Shaping a minibinder against an FMN reductase

The target is an FMN reductase from Neolewinella, possibly a single domain of it: MAKTLIVMGSARADGNTALAARSLKDSMGGKIINLLDHRIAPFDYGNDYPIDDAFLSMIKRVVIYDRLILASPVYWYSMSGPMKQFLDRFTDLLTYHKDLGRRLRGKELGVLSCSGDATVNPGFYEPFRLTADYLGMPYGPEHHAWVRGSRVELLEVK

The starting design is a minibinder of 66 residues: PPSPDERAFRRAVARFAAADAAGDRAGVARADRELREILARNGLEVPPDMQLTVLDYLMLGESVFD

Modelled complex:
């Protein structure tokens, strides 16, 4: 059975993204971690990060699983700030940590969007798909969580 | 209420951290083996050639033991 890691990046720890991630976990299994619970500093060209920076530990954790699902709200047609900051740090996997980056090859990358709308801007997923392609990660699935109050409806986008 | 494996994991992380801080390479290796064994019993196989730090083990424990 494929082991799934759901990494959620939202501006709020207890918001709609948490509801969406829980709903997906109930449907497909897996473990949820929240980027807000861990210090991940913005990308730095000099590779100068706090000693408690968690980015590499997070990637090592992803390597141990079979599938990574990135869960993000739709903010202004795109991923959340925390999620974007996380993806920016993937640059380190092409430079200072190439060996760790190569371990992502063959791991599946999927996406969970969430919003108060039933539909998603077509371009929301493209940065994730292109990132997966570049890293050699088979891409899919794409799910959308339509969240209204406490109600979550999971929709398979692709 | 932590399971026996969760308690053993927490104790082994503490030993790993103490050995690492003391420069005790043999102690680090012993704790590392125990931690990997506990994770494996709980469904998580760490690649043998991937080195893990104290932070790595703390984060893994979160996903394994909630």
């Amino acid at each position: 059975m494929a082991k799934t890691l759901i990494v959620m990046g939202s501006a709020r720890a207890d918001g709609n993204t948490a509801l969406a991630a829980r709903s997906l976990k109930d449907s497909m299994g897996g473990k949820i971690i929240n980027l807000l619970d861990h210090r991940i500093a913005p990308f730095d060209y000099g590779n100068d990060y706090p000693i408690d920076d968690a980015f590499l530990s997070m990637i090592k954790r992803v390597v141990i699983y079979d599938r990574l699902i990135l869960a993000s709200p739709v903010y202004w047609y795109s991923m959340s700030g925390p999620m974007k900051q996380f993806l920016d740090r993937f640059t380190d996997l092409l430079t200072y940590h190439k060996d760790l980056g190569r371990r992502l090859r063959g791991k599946e990358l999927g996406v969970l969007s969430c919003s108060g709308d039933a539909t998603v801007n077509p371009g929301f997923y493209e940065p994730f798909r292109l990132t997966a392609d570049y890293l050699g990660m088979p891409y899919g699935p794409e799910h959308h969580a339509w969240v209204r109050g406490s109600r979550v409806e999971l929709l398979e986008v692709k | 209420p932590p399971s026996p494996d969760e308690r053993a994991f927490r104790r082994a992380v503490a030993r790993f951290a103490a050995a690492d801080a003391a420069g005790d390479r043999a102690g680090v290796a012993r704790a590392d083996r125990e931690l990997r064994e506990i994770l494996a019993r709980n469904g998580l196989e760490v690649p043998p050639d991937m080195q893990l730090t104290v932070l790595d083990y703390l984060m893994l424990g979160e996903s394994v033991f909630d």

All structures are computed, and each effect on binding is a prediction from the modelled interface rather than a measurement.

The binder lays its third helix and the preceding loop against a mostly helical patch of the target. Binder L44, M50 and L60 gather around target I64, while binder M59 rests against target H38, S57, M58 and R61. Binder D49, D56, E62 and D66 form salt bridges with target R103, K60, R61 and K31, respectively. Each trial modifies the best design so far, and all substitutions are in the binder.

Problem 1. Are G43Q and S63W predicted to weaken binding?

Solution. Yes, and the variant has no reliable pose. Binder G43 only grazes target K3, but binder S63 hydrogen-bonds to target K31 and Y65. Tryptophan trades a small hydroxyl for a bulky ring that may not fit.

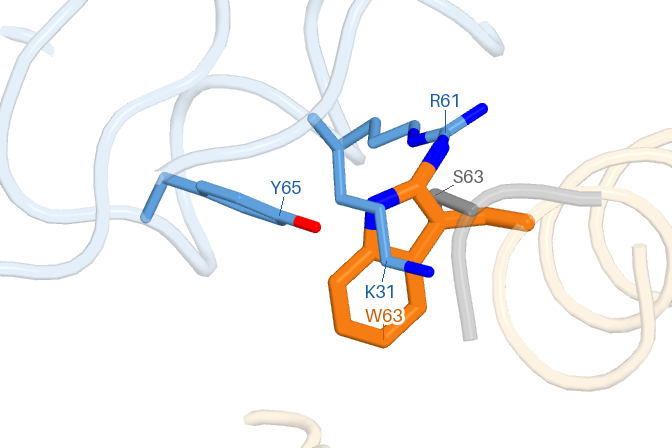
S63W near target K31, R61 and Y65, with the old side chain gray, the new one orange and target residues blue. Each close-up shows one of several predicted models, with close polar atoms joined by dashes; the text goes by what most predictions agree on, which may be fewer bonds.

Problem 2. Are L44R and L55D likely to make the binder stickier?

Solution. No, likely far less sticky, with no dependable placement. Binder L44 lies against target I64 and Y65, and binder L55 against target S57. Both become charged, which probably spoils this packing.

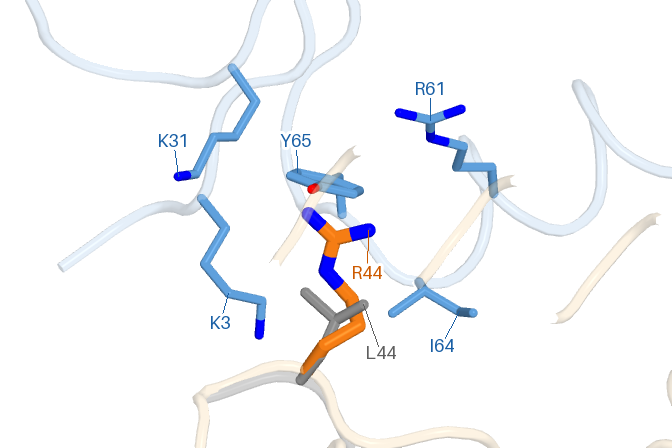
L44R overlaid on the earlier pose, near target I64 and Y65.

Problem 3. Is the M50Q, T53W, M59T variant predicted to bind worse than the best design so far?

Solution. Yes, far worse, and its pose is uncertain. Binder M50 nestles among target K60, V63, I64 and R103, and binder M59 spans another patch, whereas T53 hardly touches. Making both methionines polar plausibly removes two hydrophobic anchors.

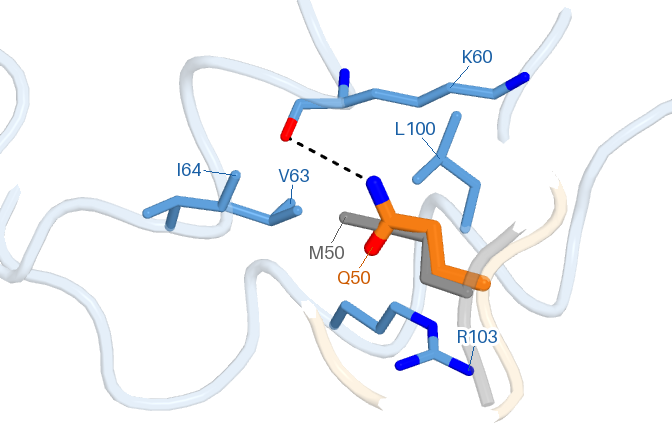
M50Q among target K60, V63, I64 and R103.

Problem 4. Do E45W and D56I leave the modelled target bound more firmly?

Solution. No, much less firmly, with no convincing pose. Binder E45 merely brushes target I64, but binder D56 hydrogen-bonds to target S57 and pairs with target K60. Isoleucine can do neither.

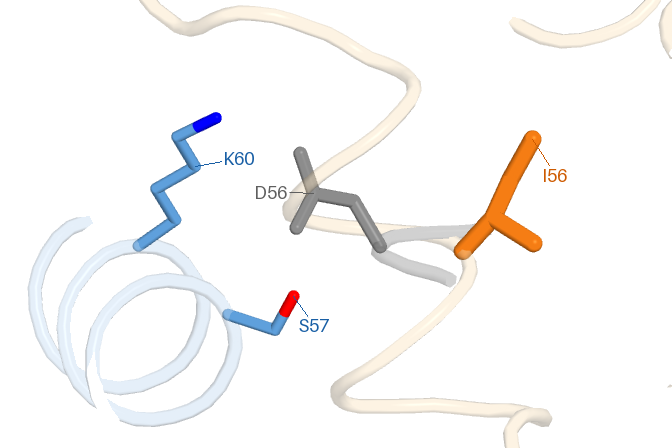
D56I overlaid on the earlier pose, beside target S57 and K60.

Problem 5. Might the P47V, L52Q, M59Q variant be expected to bind more poorly?

Solution. Yes, much poorer binding is expected, and no clear pose emerges. Binder P47 and L52 are marginal contacts. Glutamine approaches the length of M59, but its amide may suit that packing role badly.

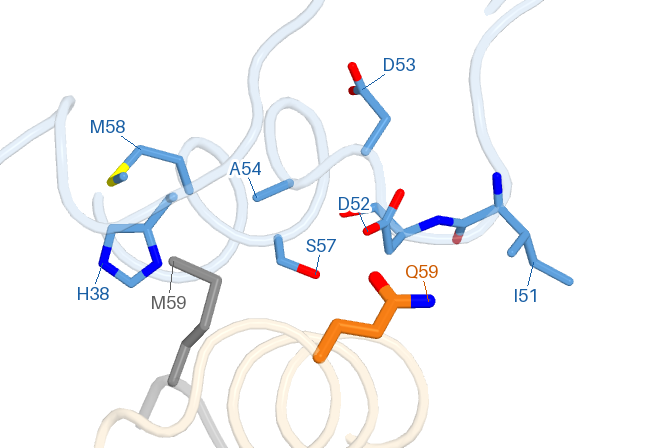
M59Q overlaid on the earlier pose, near target H38, S57 and M58.

Problem 6. Is predicted binding preserved, improved or reduced following L55R and M59N?

Solution. Reduced, without a trustworthy pose. Binder L55 and M59 both lean on target S57, and polar replacements probably cover this area less well.

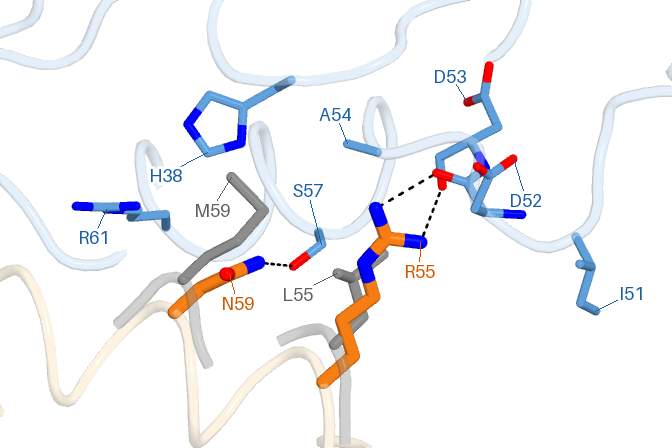
M59N and L55R near target H38, S57 and R61.

Problem 7. Are A22R and S63D predicted to weaken binding?

Solution. No, they strengthen it in the model, and both are carried forward. Binder D63 gives up serine's backbone bond to target K31, but keeps the hydrogen bond to target Y65, packs against that residue and adds a salt bridge to target R61. Binder V46 also reaches target I64. Position 22 makes no steady contact, so the new charge pair is the likelier cause, though it is not tested alone.

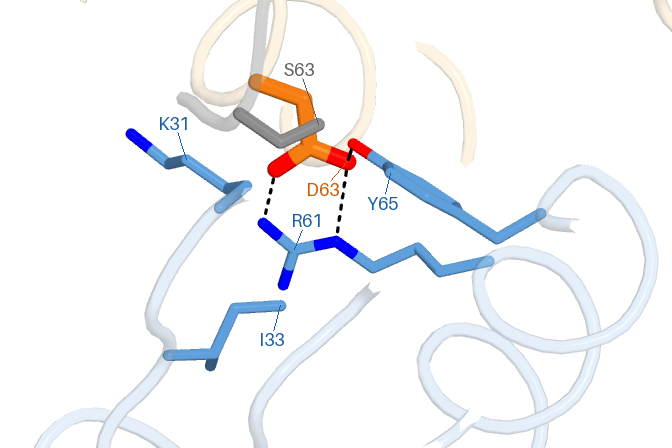
S63D beside target K31, R61 and Y65.

Problem 8. Are D49N, L52W and D56S likely to make the binder stickier?

Solution. No, likely far less sticky, with no reliable placement. Binder L52 is peripheral, but neutralizing D49 and D56 removes the partners of target R103 and K60, a plausible cause.

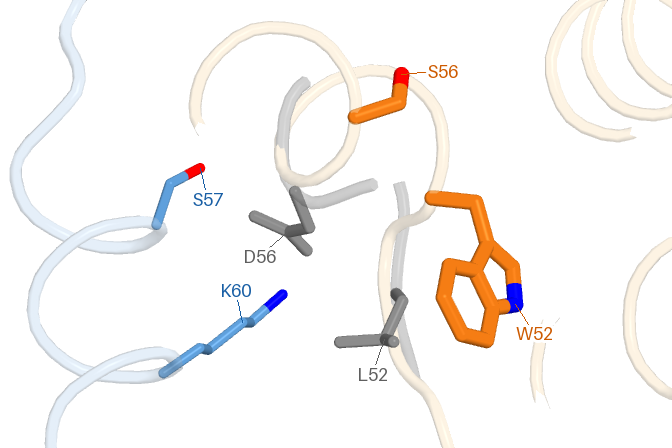
D56S and L52W overlaid on the earlier pose, near target S57 and K60.

Problem 9. Is the P47A, M59F variant predicted to bind worse than the best design so far?

Solution. Yes, worse. Binder A47 no longer brushes target V63 and I64. Binder F59 keeps most of methionine's contacts but loses target M58 and the backbone bond to target R61. Binder E62 also loses its salt bridge, and either substitution could be responsible.

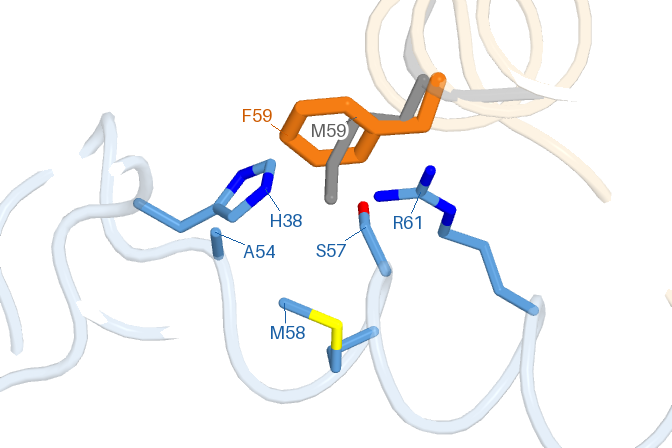
M59F among target H38, A54, S57, M58 and R61.

Problem 10. Do M59F and L60Y leave the modelled target bound more firmly?

Solution. No, about as firmly, so neither is kept. Binder Y60 retains leucine's contact with target I64 and adds a hydrogen bond to the backbone of target K60. Binder F59 touches less than methionine does, and the loop loses some packing, perhaps cancelling the gain.

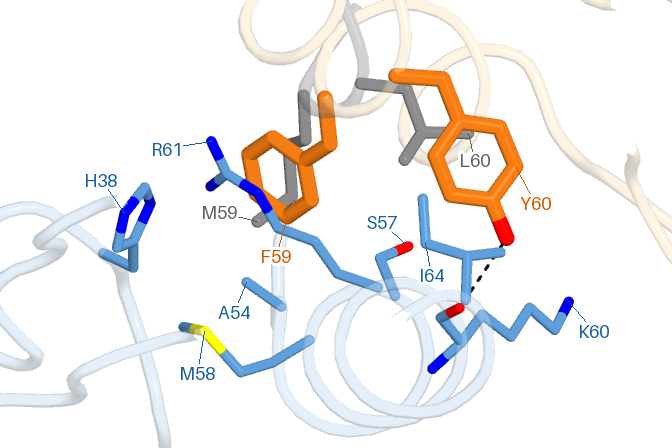
M59F and L60Y near target H38, K60, R61 and I64.

Problem 11. Might the E45Q, T53I variant be expected to bind more poorly?

Solution. Yes, much more poorly, with no dependable pose. Binder E45 and T53 only skim target I64 and K60, so the contacts do not explain this.

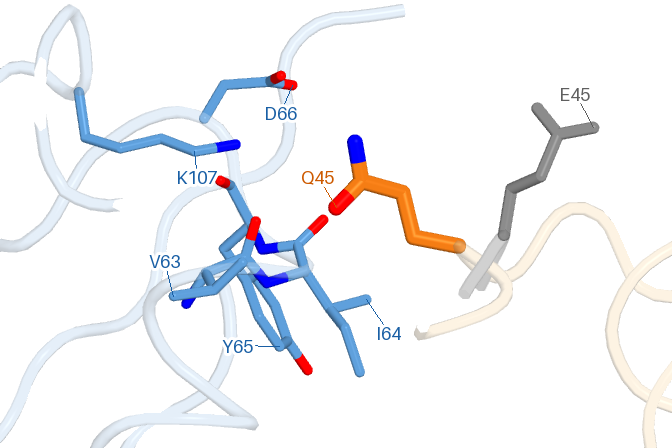
E45Q overlaid on the earlier pose, near target I64 and Y65.

Problem 12. Is predicted binding preserved, improved or reduced following M50P and L55D?

Solution. Greatly reduced, and the placement is uncertain. Proline lacks the reach of binder M50 toward target V63 and I64, and constrains the loop. Binder D55 puts a charge where leucine meets target S57.

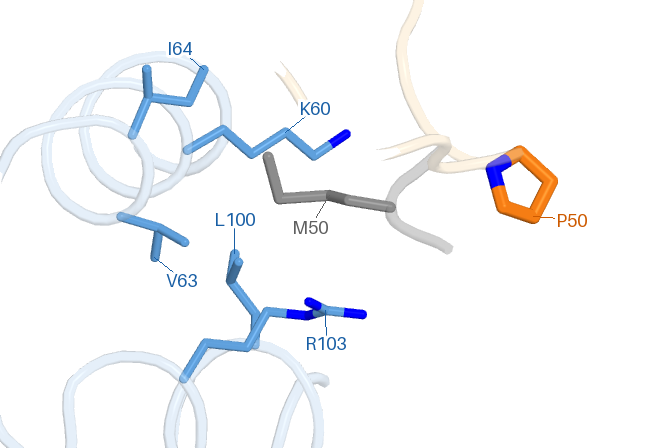
M50P overlaid on the earlier pose, near target K60, V63, I64 and R103.

Problem 13. Are E45P, L55D and L60Y predicted to weaken binding?

Solution. Yes, greatly. Position 45 stays marginal and binder Y60 again bonds to the target K60 backbone. However, binder D55 scarcely reaches target S57, and binder M59 loses target H38. Nearby target D52 and D53 may repel the aspartate.

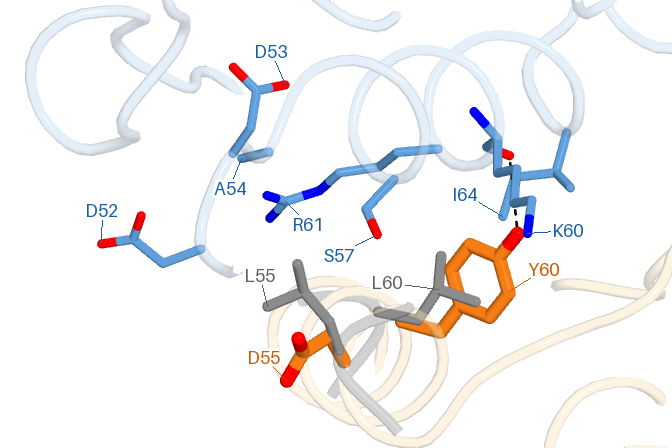
L60Y and L55D near target D52, D53, S57 and K60.

Problem 14. Are L55M and L60Y likely to make the binder stickier?

Solution. Yes, likely stickier, and both are carried forward. Where leucine meets only target S57, binder M55 also covers target D52 and A54. Binder Y60 makes its hydrogen bond to the target K60 backbone, although the loop sheds some packing. The contrast with trial 13 suggests that a flexible, uncharged side chain suits position 55, but neither substitution is isolated.

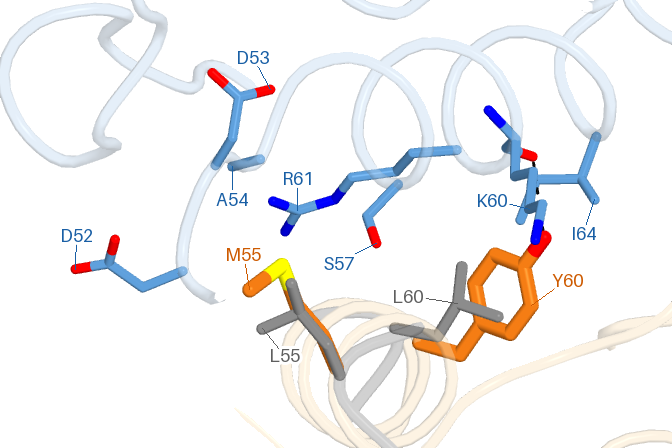
L55M and L60Y near target D52, A54, S57, K60 and I64.

Problem 15. Is the D20Q, L44V variant predicted to bind worse than the best design so far?

Solution. No, they are comparable, and the variant is set aside. Position 20 has no steady contact. Binder V44 meets target I64 as leucine does, and binder P47 settles against target V63, so a smaller hydrophobic residue seems sufficient.

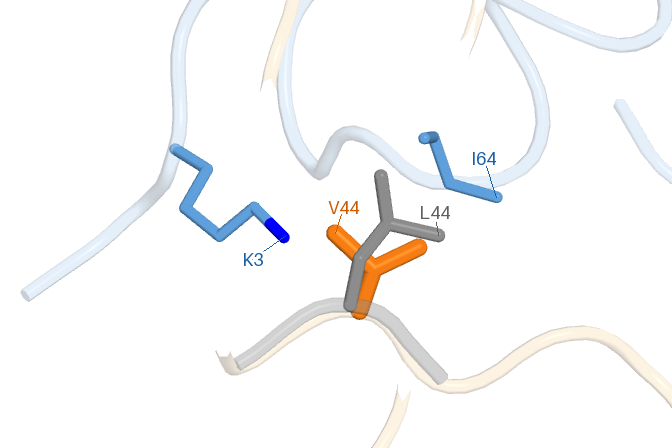
L44V near target K3 and I64.

Problem 16. Do L44V, Y57L and M59F leave the modelled target bound more firmly?

Solution. Yes, more firmly, and all three are kept. Binder V44 still meets target I64, binder F59 covers target H38, S57 and R61 as methionine does, and position 57 has no steady contact. Binder P47 gains target V63, but that also happens in trial 15, so the contacts leave the improvement unexplained.

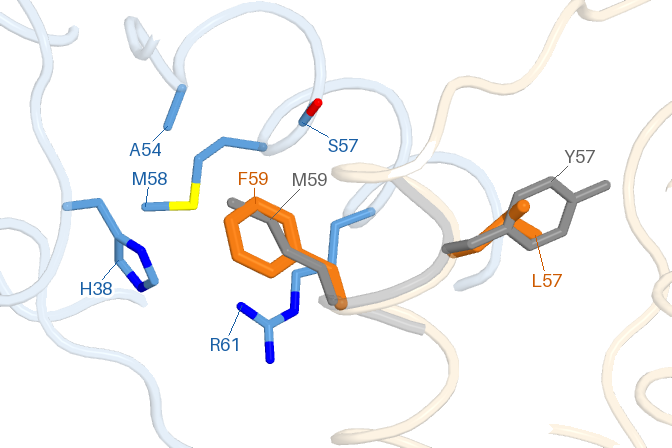
M59F and Y57L, with target H38, S57 and R61.

Problem 17. Might the F59P, D63S variant be expected to bind more poorly?

Solution. Yes, far poorer binding is expected. Binder P59 loses target H38, only grazes target S57 and R61, and may distort the helix. Binder S63 hydrogen-bonds to target R61 and Y65 but cannot keep the salt bridge.

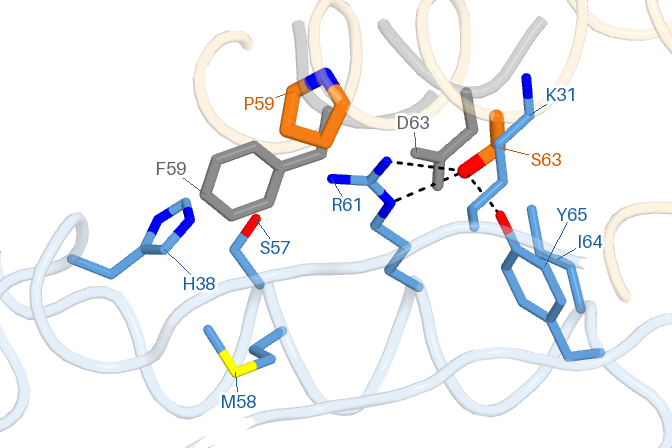
D63S and F59P near target H38, R61 and Y65.

Problem 18. Is predicted binding preserved, improved or reduced following M50I and F59W?

Solution. Greatly reduced. Binder I50 trades target R103 for L100, and binder W59 adds target M58. Meanwhile binder D49 approaches the like-charged target D99, and binder G43 loses its backbone bond to target K3. The new shapes may shift the binder unfavorably.

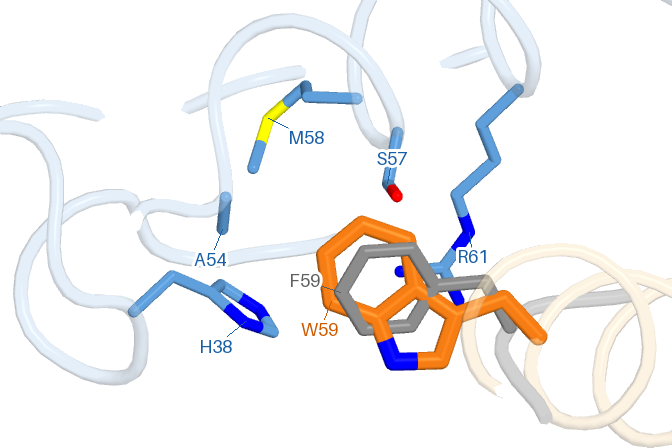
F59W among target H38, S57, M58 and R61.

Problem 19. Are M55H and D56Q predicted to weaken binding?

Solution. Yes, greatly, leaving no convincing pose. Histidine may not reproduce the packing of binder M55 on target D52, A54 and S57, and glutamine lacks the charge that pairs binder D56 with target K60.

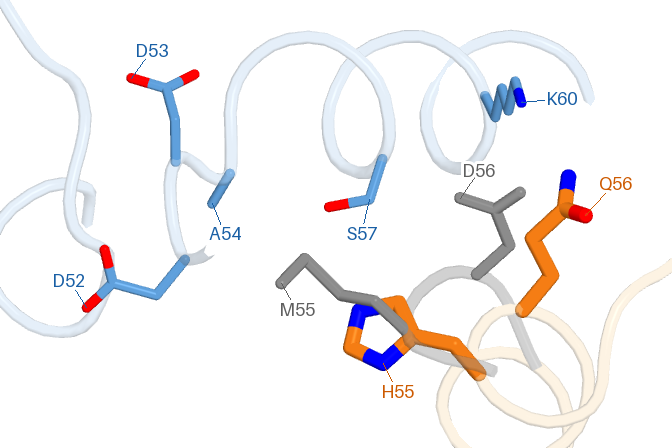
D56Q and M55H overlaid on the earlier pose, near target D52, S57 and K60.

The best design overall comes from trial 16 and carries A22R, L44V, L55M, Y57L, M59F, L60Y and S63D. It has a confidently modelled interface and is predicted to bind far better than the start.

Its sequence is: PPSPDERAFRRAVARFAAADARGDRAGVARADRELREILARNGVEVPPDMQLTVMDLLFYGEDVFD

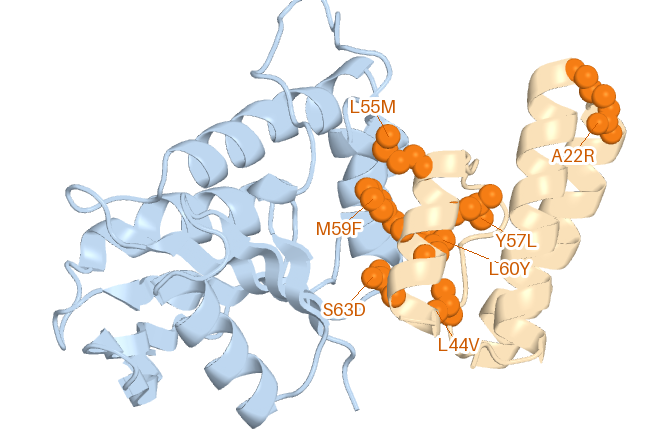
The final complex, with the target pale blue, the binder pale orange and side chains that differ from the start as orange spheres.

Because substitutions come in groups, the lessons for single positions are inferences. The predictions favor acidic binder residues facing the target's positive charges: D49 for target R103, D56 for target K60, and E62 and D63 for target R61, with D63 also bonding to target Y65.

They also favor well-fitted hydrophobic packing: valine or leucine at binder position 44 against target I64, methionine at 50 against target K60 and V63, methionine at 55 over target A54 and S57, and phenylalanine or methionine at 59 beside target H38. Tyrosine at 60 combines packing on target I64 with a hydrogen bond to the target's backbone.

The predictions disfavor replacing binder M50 or D56, charge at 44 or 55, and polar residues, proline or tryptophan at 59. Even lightly touching loop positions, such as 45 and 53, are not necessarily free to change.